Designing a minibinder for an AIG2 family protein from Rubinisphaera

Target sequence: MQRYSVFSTSTSRQISSEDYQARIQRILNKRQRQSTPEYLYPWTELEAESASEISIVGFGSLINPESARRTLAAESVEAAEPCIVFGARRVYNYVMSDRSFQRYGHGCKPNERGVLNVHATGLASDFFNGLLLRLKRSDIVGFRLREHGYDLVPVTFVSYAKPGQSPQLAYCLTCRNPTLHGRRTLKDGVTPHPRYHTLCEQGCRHISTEFLDFFRHTTWVPLPQPARLQENPIPAAVASPVR

Starting binder: MSRALRKARRNLEFLLRQREEYAEVSRFLELKSPSAIRVQRRYEEILDERVAHARRRLEREERRA

Folding the sequences together gives this model.
Amino acid sequence: MQRYSVFSTSTSRQISSEDYQARIQRILNKRQRQSTPEYLYPWTELEAESASEISIVGFGSLINPESARRTLAAESVEAAEPCIVFGARRVYNYVMSDRSFQRYGHGCKPNERGVLNVHATGLASDFFNGLLLRLKRSDIVGFRLREHGYDLVPVTFVSYAKPGQSPQLAYCLTCRNPTLHGRRTLKDGVTPHPRYHTLCEQGCRHISTEFLDFFRHTTWVPLPQPARLQENPIPAAVASPVR
Amino acid sequence: MSRALRKARRNLEFLLRQREEYAEVSRFLELKSPSAIRVQRRYEEILDERVAHARRRLEREERRA
């Protein structure tokens, strides 16, 4: 997947004056100059950054404060801010490993092992709601361990409550090639893990009914489709109901 | 024309193009519930506010020119 959309947006987009925002913009510019798209932003570079806080978008279980507190400091969870992310699609195409499914898959059908992922598509019709988490350095090691199977991609966001303000940059978790992380392809009909999905919806409902509705409308479920239909994808604004 | 003015114009043009692309895609939608309609309206408000912000930035830069 190319990073075309994020770079095209930044050529006409305001840039935050914060050191963190400038750091993200330099990474975007560096990736754009390279001849091939690389989704790798090395976690070791992130961990080595001297920034006092690192902005990360939580789009799945991290929206749920009970789940997030298992990894993040309570103050980081309590300070989370609802946000809207542009040009990115939230989808249930990250497949639990066999080990994780053995642990968390009790009572589930074999294909009920999907968890959430995000793809930075750059399409105007791709958007989702989430939580902006401002992680302290002390959160980063545990966060990386929790999110082992993902890499980082920069995304543009605004406050959910005040979307007319200038857009900002944050990191967002992504698995660019979910099948490369040792699991089954989407063609096998992966569906959401039911307890994972309930956890996400509970987190959204805790914020508001409207935030839950937004989550439901902006979350895609992969469908098993013939190869011909895969050549003509459904527009991102036509979201499949998760339930 | 200054670099800031050019950036403001390009940003507005980009956001207008995005808004038009969303309007076209949204005509394809068959909204089946009140919650889906509310979400679409909320997102349209968000996109319109982004355009409005970009217009104000452009007007500010034009006054500086």

Every structure and binding outcome here is a computed prediction, with no measured affinity behind it.

1. Problem: The starting binder is the first template, meaning the best design so far. Its Arg10 (helix 1) has no lasting target contact, while Tyr43 (helix 2) touches the target's Phe86 and Phe127 and hydrogen-bonds to the Ala124 backbone. What follows from swapping Arg10 to Leu and Tyr43 to Glu? Solution: A large predicted loss, with no reliable placement on the target. Burying a carboxylate among aromatic rings is probably costly, though Leu10 may contribute.

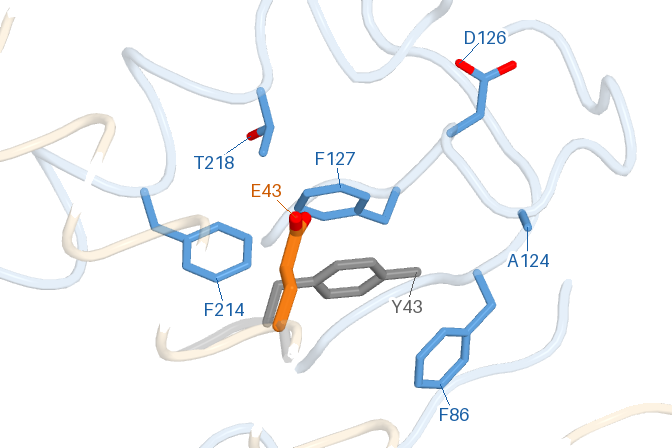
Tyr43 to Glu near the target's Phe86 and Phe127, with the old side chain gray, the new one orange and target residues blue. The close-ups each come from a single predicted structure, whose polar contacts are dashed; the text counts only contacts that most of the models share.

2. Problem: On binder helix 2, Tyr43 and Arg50 both touch the target's Phe86. How do Tyr43 to Arg and Arg50 to Lys fare? Solution: The mutant is far inferior by the score and cannot be docked with confidence. Lys50 preserves its charge, so suspicion falls on Arg43, which brings one into a hydrophobic patch.

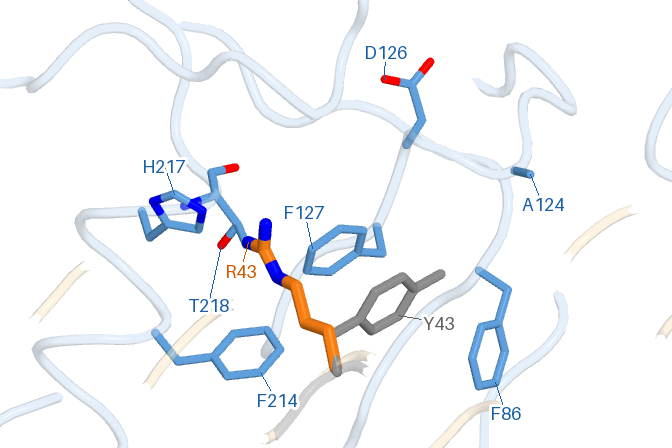
Tyr43 to Arg beside the target's Phe86, Phe127 and Phe214.

3. Problem: Binder Val39 (helix 2) lies against the target's Asp213, Phe214 and His217, and binder His53 hydrogen-bonds to its Ser166 and Gly164 backbone. What about Val39 to Leu with His53 to Glu? Solution: By the model, binding becomes much less likely, and no dependable complex emerges. Leucine may crowd the target's helix, or glutamate may suit its loop poorly.

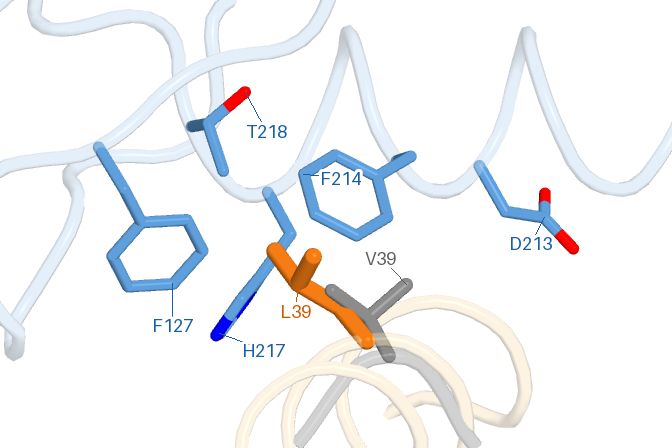
Val39 to Leu by the target's Asp213, Phe214 and His217.

4. Problem: On binder helix 1, Lys7 has no regular partner and Val25 touches the target's Ser125. What do Lys7 to Ala and Val25 to Phe do? Solution: They bring a large predicted gain, and the mutant becomes the template. Ala7 stays free and Phe25 still meets Ser125. The binder shifts, its Arg42 forming a salt bridge with the target's Glu210 and its Glu49 leaning on the target's Gly164. This repositioning may matter more than either new side chain.

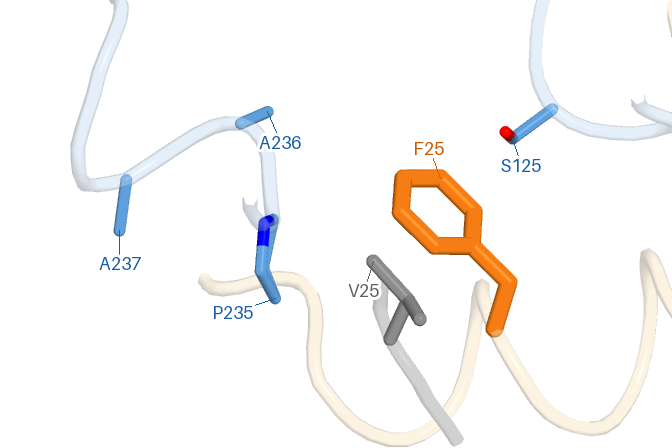
Val25 to Phe next to the target's Ser125.

5. Problem: Binder Gln18 (helix 1) touches the target's Ala124, Tyr43 its Phe86 and Phe127, and Arg50 its Phe86. How does a mutant with Gln18 to Phe, Tyr43 to Phe and Arg50 to Ala compare? Solution: It is superior by the score, and all three swaps carry forward. In a shifted pose, Phe18 adds the target's Phe86, Phe43 adds its Ile84 and Phe214, and Ala50 only grazes its Val158 and Pro163. Binder Asn11 and Phe14 gain contacts, while Tyr22, Ile46 and Glu49 each lose one. Fuller burial of the hydrophobic patch plausibly helps, though no swap earns sole credit.

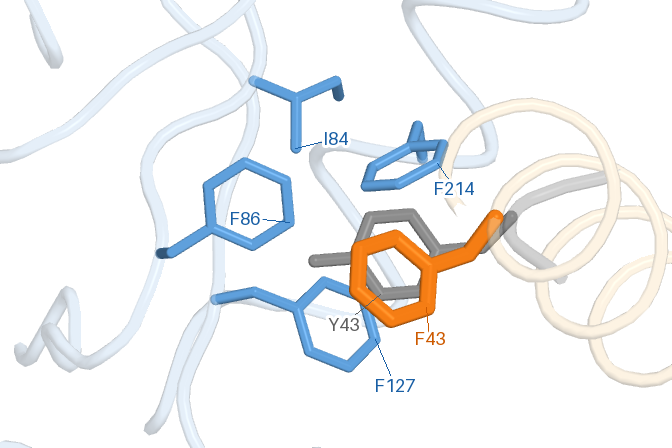
Tyr43 to Phe among the target's Ile84, Phe86, Phe127 and Phe214.

6. Problem: Binder Phe43 contacts the target's Ile84, Phe86, Phe127 and Phe214, and Leu47, a turn along, also meets Phe86. What comes of Phe43 to Ile and Leu47 to Phe? Solution: The predicted loss is large, and the binding position becomes uncertain. Both residues remain hydrophobic, suggesting that shape matters: isoleucine may underfill the patch, or the new ring may crowd it.

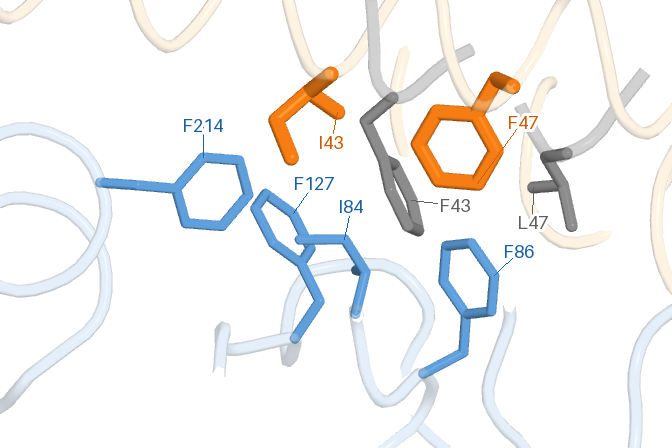
Phe43 to Ile and Leu47 to Phe near the target's Ile84, Phe86, Phe127 and Phe214.

7. Problem: Binder Tyr22 (helix 1) touches the target's Ala124 and Phe127, Glu30 in the binder's loop brushes the target's Gln14, and Phe43 fills the hydrophobic patch. How do Tyr22 to Val, Glu30 to Leu and Phe43 to Trp perform? Solution: This mutant is less likely to bind, by the model. Val22 loses the target's Phe127 and Trp43 its Phe214, while binder Asn11 and Phe14 also shed contacts. Leu30 pairs backbones with the target's Gln14, and other binder residues reach its Arg13 and Gln14, apparently too little to offset the lost aromatic packing.

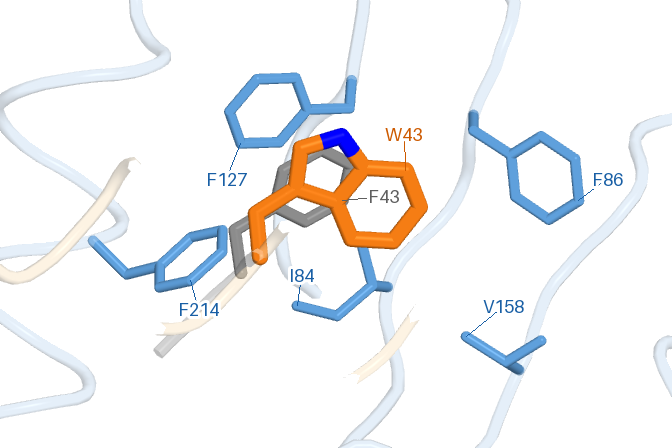
Phe43 to Trp with the target's Ile84, Phe86, Phe127 and Phe214.

8. Problem: Binder Phe18 rests on the target's Phe86 and Ala124. On helix 2, Ala36 touches the target's His217 and makes a backbone hydrogen bond to it, and Glu49 touches its Pro163. What results from Phe18 to Val, Ala36 to Phe and Glu49 to Ser? Solution: The score rates the mutant far inferior. The pose moves and Phe36 loses the hydrogen bond, although packing partners remain and Ser49 bonds to the target's Gly164 backbone. Valine probably covers less of Phe86, but any of the swaps could be responsible.

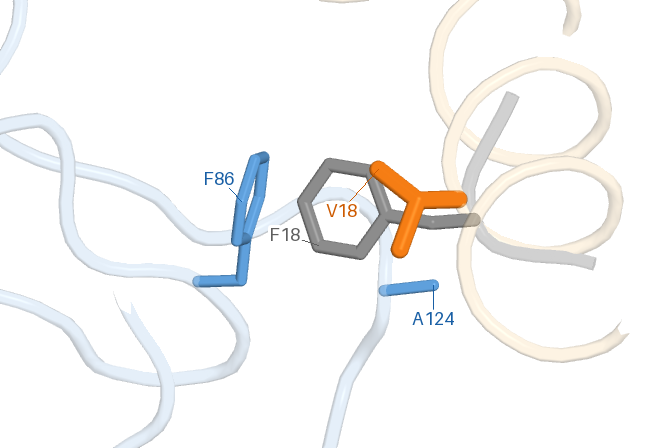
Phe18 to Val facing the target's Phe86 and Ala124.

9. Problem: Binder Tyr22 meets the target's Ala124 and Phe127, Val39 its Asp213, Phe214 and His217, and Leu47 its Phe86. What is the effect of Tyr22 to Met, Val39 to Ile and Leu47 to Gln? Solution: A large loss is predicted. Met22 trades the target's Ala124 for Ser125 and the other two keep their partners, but the binder shifts and its Ser35 and Ala36 leave the target's His217. The bulkier Ile39 may push that helix away, and polar Gln47 probably suits Phe86 less well.

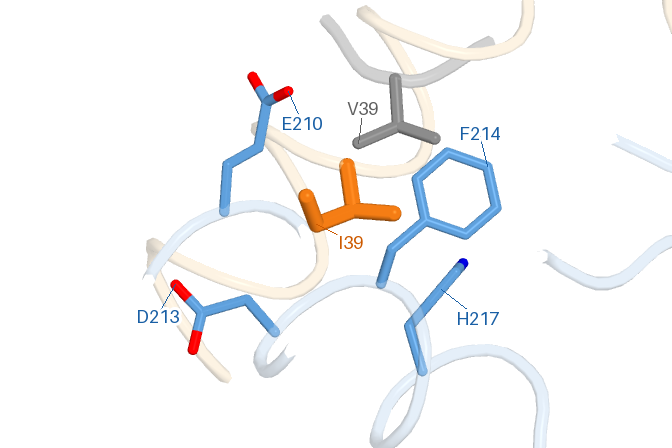
Val39 to Ile against the target's Asp213, Phe214 and His217.

10. Problem: Binder Glu20 (helix 1) has no persistent contact, Glu49 touches the target's Pro163, and Ala50 skims its Val158 and Pro163. How do Glu20 to Ile, Glu49 to Asp and Ala50 to Asp turn out? Solution: The model finds binding far less likely and settles on no trustworthy pose. Adjacent aspartates may weaken helix 2 and bring charge too near nonpolar target residues.

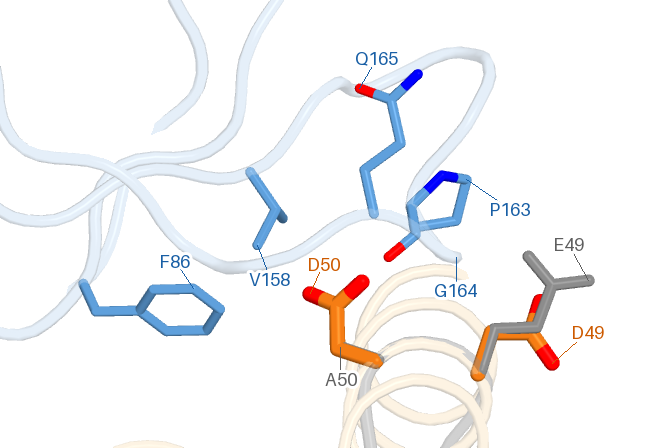
Ala50 to Asp and Glu49 to Asp near the target's Val158, Pro163 and Gly164.

11. Problem: Binder Phe28 (helix 1) just brushes the target's Ile15, and Val51 (helix 2) has no steady partner there. What happens with Phe28 to Asn and Val51 to Ile? Solution: A predicted gain makes this mutant the template. The pose shifts, but neither new residue holds on to the target, so contacts do not explain the result.

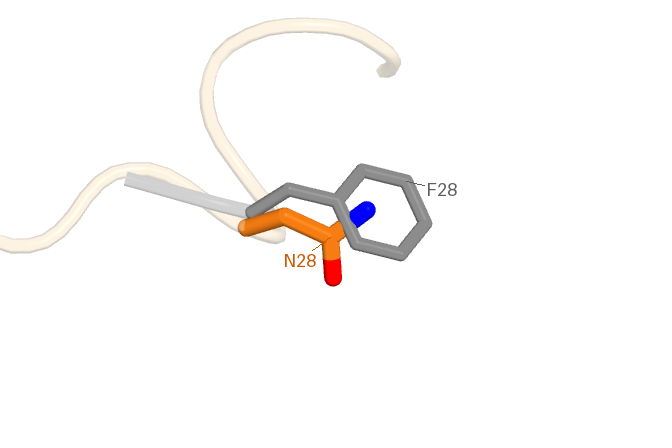
Phe28 to Asn, with no target residue near enough to draw.

12. Problem: Binder Arg42 (helix 2) forms a salt bridge with the target's Glu210 and hydrogen-bonds to its Tyr160 backbone, while Phe43 occupies the hydrophobic patch. How do Arg42 to Lys and Phe43 to Val compare? Solution: They are far inferior by the score. Lys42 keeps the backbone bond but loses the salt bridge, and Val43 no longer reaches the target's Ile84 or Phe86. Both side chains seem too short for these roles.

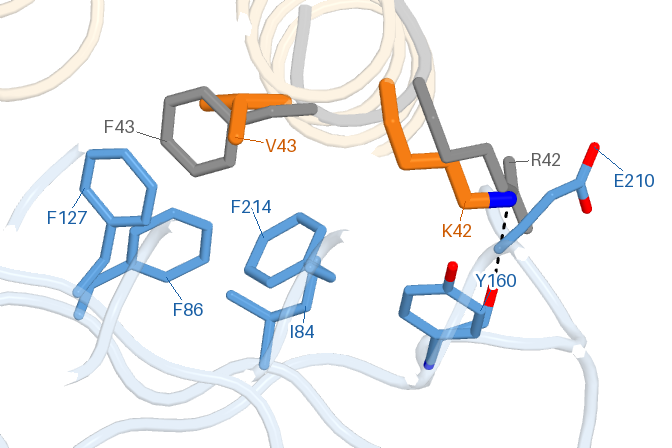
Phe43 to Val and Arg42 to Lys with the target's Ile84, Phe86, Tyr160 and Glu210.

13. Problem: Binder Ala36 touches the target's His217. Binder His53 lies along the target's Gly164, Gln165 and Ser166, hydrogen-bonding to the first and last. What do Ala36 to Thr and His53 to Ser yield? Solution: The result is a predicted loss. Thr36 still meets His217, and Ser53 keeps the hydrogen bonds but packs against Gly164 alone. Reduced coverage of the loop may be the cost, or threonine's poorer fit in a helix.

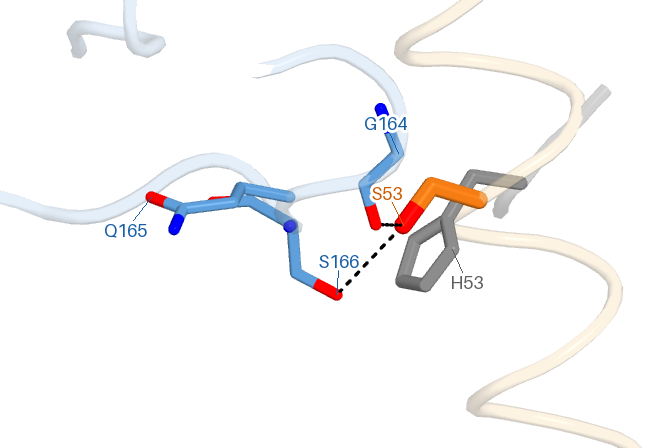
His53 to Ser at the target's Gly164, Gln165 and Ser166.

14. Problem: Binder Asn11 (helix 1) touches the target's Pro167, Phe25 its Ser125, and His53 both covers and hydrogen-bonds to its Gly164–Ser166 loop. What about Asn11 to Ala, Phe25 to Val and His53 to Phe? Solution: Predicted binding is about level, and the template stays. All three keep their packing partners, though Phe53 makes no hydrogen bonds and binder Arg10 loses one to the target's Gln25. Alongside mutant 13, this suggests that coverage matters more than hydrogen bonding at position 53. A ring at binder position 25 appears dispensable here.

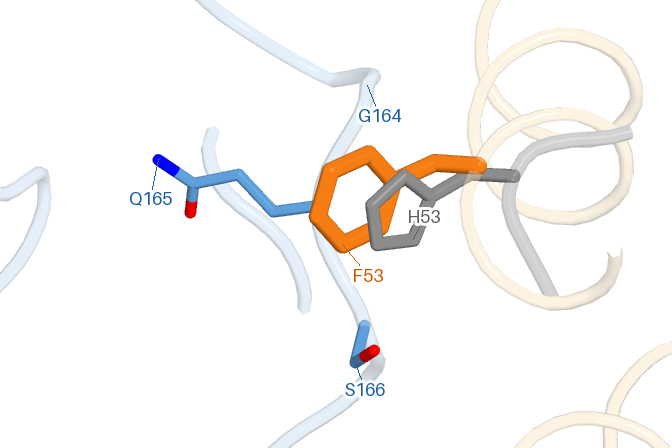
His53 to Phe along the target's Gly164, Gln165 and Ser166.

15. Problem: Binder Phe18 sits on the target's Phe86 and Ala124, and Glu49 on its Pro163. Where do Phe18 to Trp and Glu49 to Ser lead? Solution: To a large predicted loss. Trp18 adds the target's Gly87 and Leu123, and Ser49 bonds to its Gly164 backbone, but binder Arg10 leaves the target's Gln25 and binder Leu15 leaves Phe86. The larger ring may displace helix 1. However, Ser49 also appears in mutant 8, so it could underlie both losses.

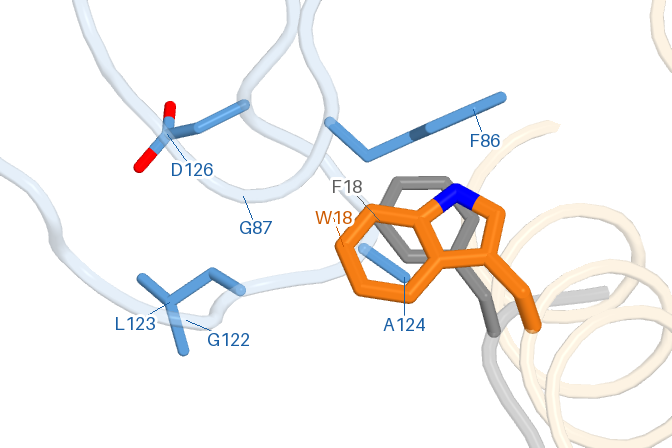
Phe18 to Trp beside the target's Phe86, Gly87, Leu123 and Ala124.

The best design is mutant 11, far superior to the start by the score and with a confidently predicted interface. It carries Ala7, Phe18, Phe25, Asn28, Phe43, Ala50 and Ile51.

Final binder: MSRALRAARRNLEFLLRFREEYAEFSRNLELKSPSAIRVQRRFEEILDEAIAHARRRLEREERRA

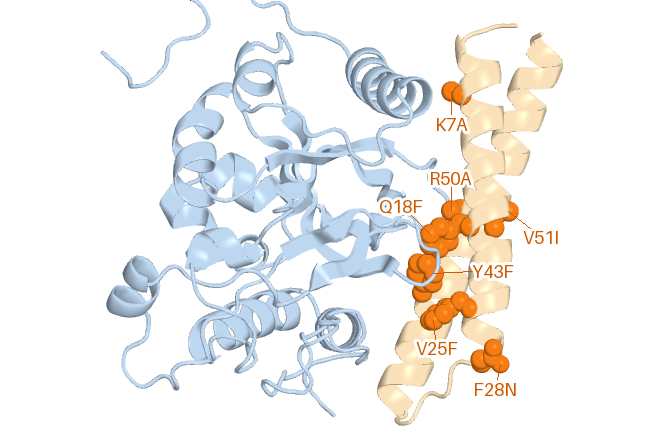
The final complex, with the target pale blue, the binder pale orange and side chains changed from the start as orange spheres.

The predictions favor hydrophobic cover for the target's Ile84, Phe86, Phe127 and Phe214. Binder Phe43 is central, surrounded by Phe14, Leu15, Phe18, Tyr22, Ile46 and Leu47. Around that core they favor compact Ala36 and Val39 against the target's His217, Arg38 and Arg42 to pair with its Asp213 and Glu210, and a ring, His or Phe, at binder position 53 over its Gly164–Ser166 loop.

Since swaps always come in groups, the warnings are inferences. The predictions disfavor charged, smaller aliphatic or tryptophan side chains at binder position 43, extra bulk at 36 and 39, valine or tryptophan at 18, and shortening Arg42 or Glu49.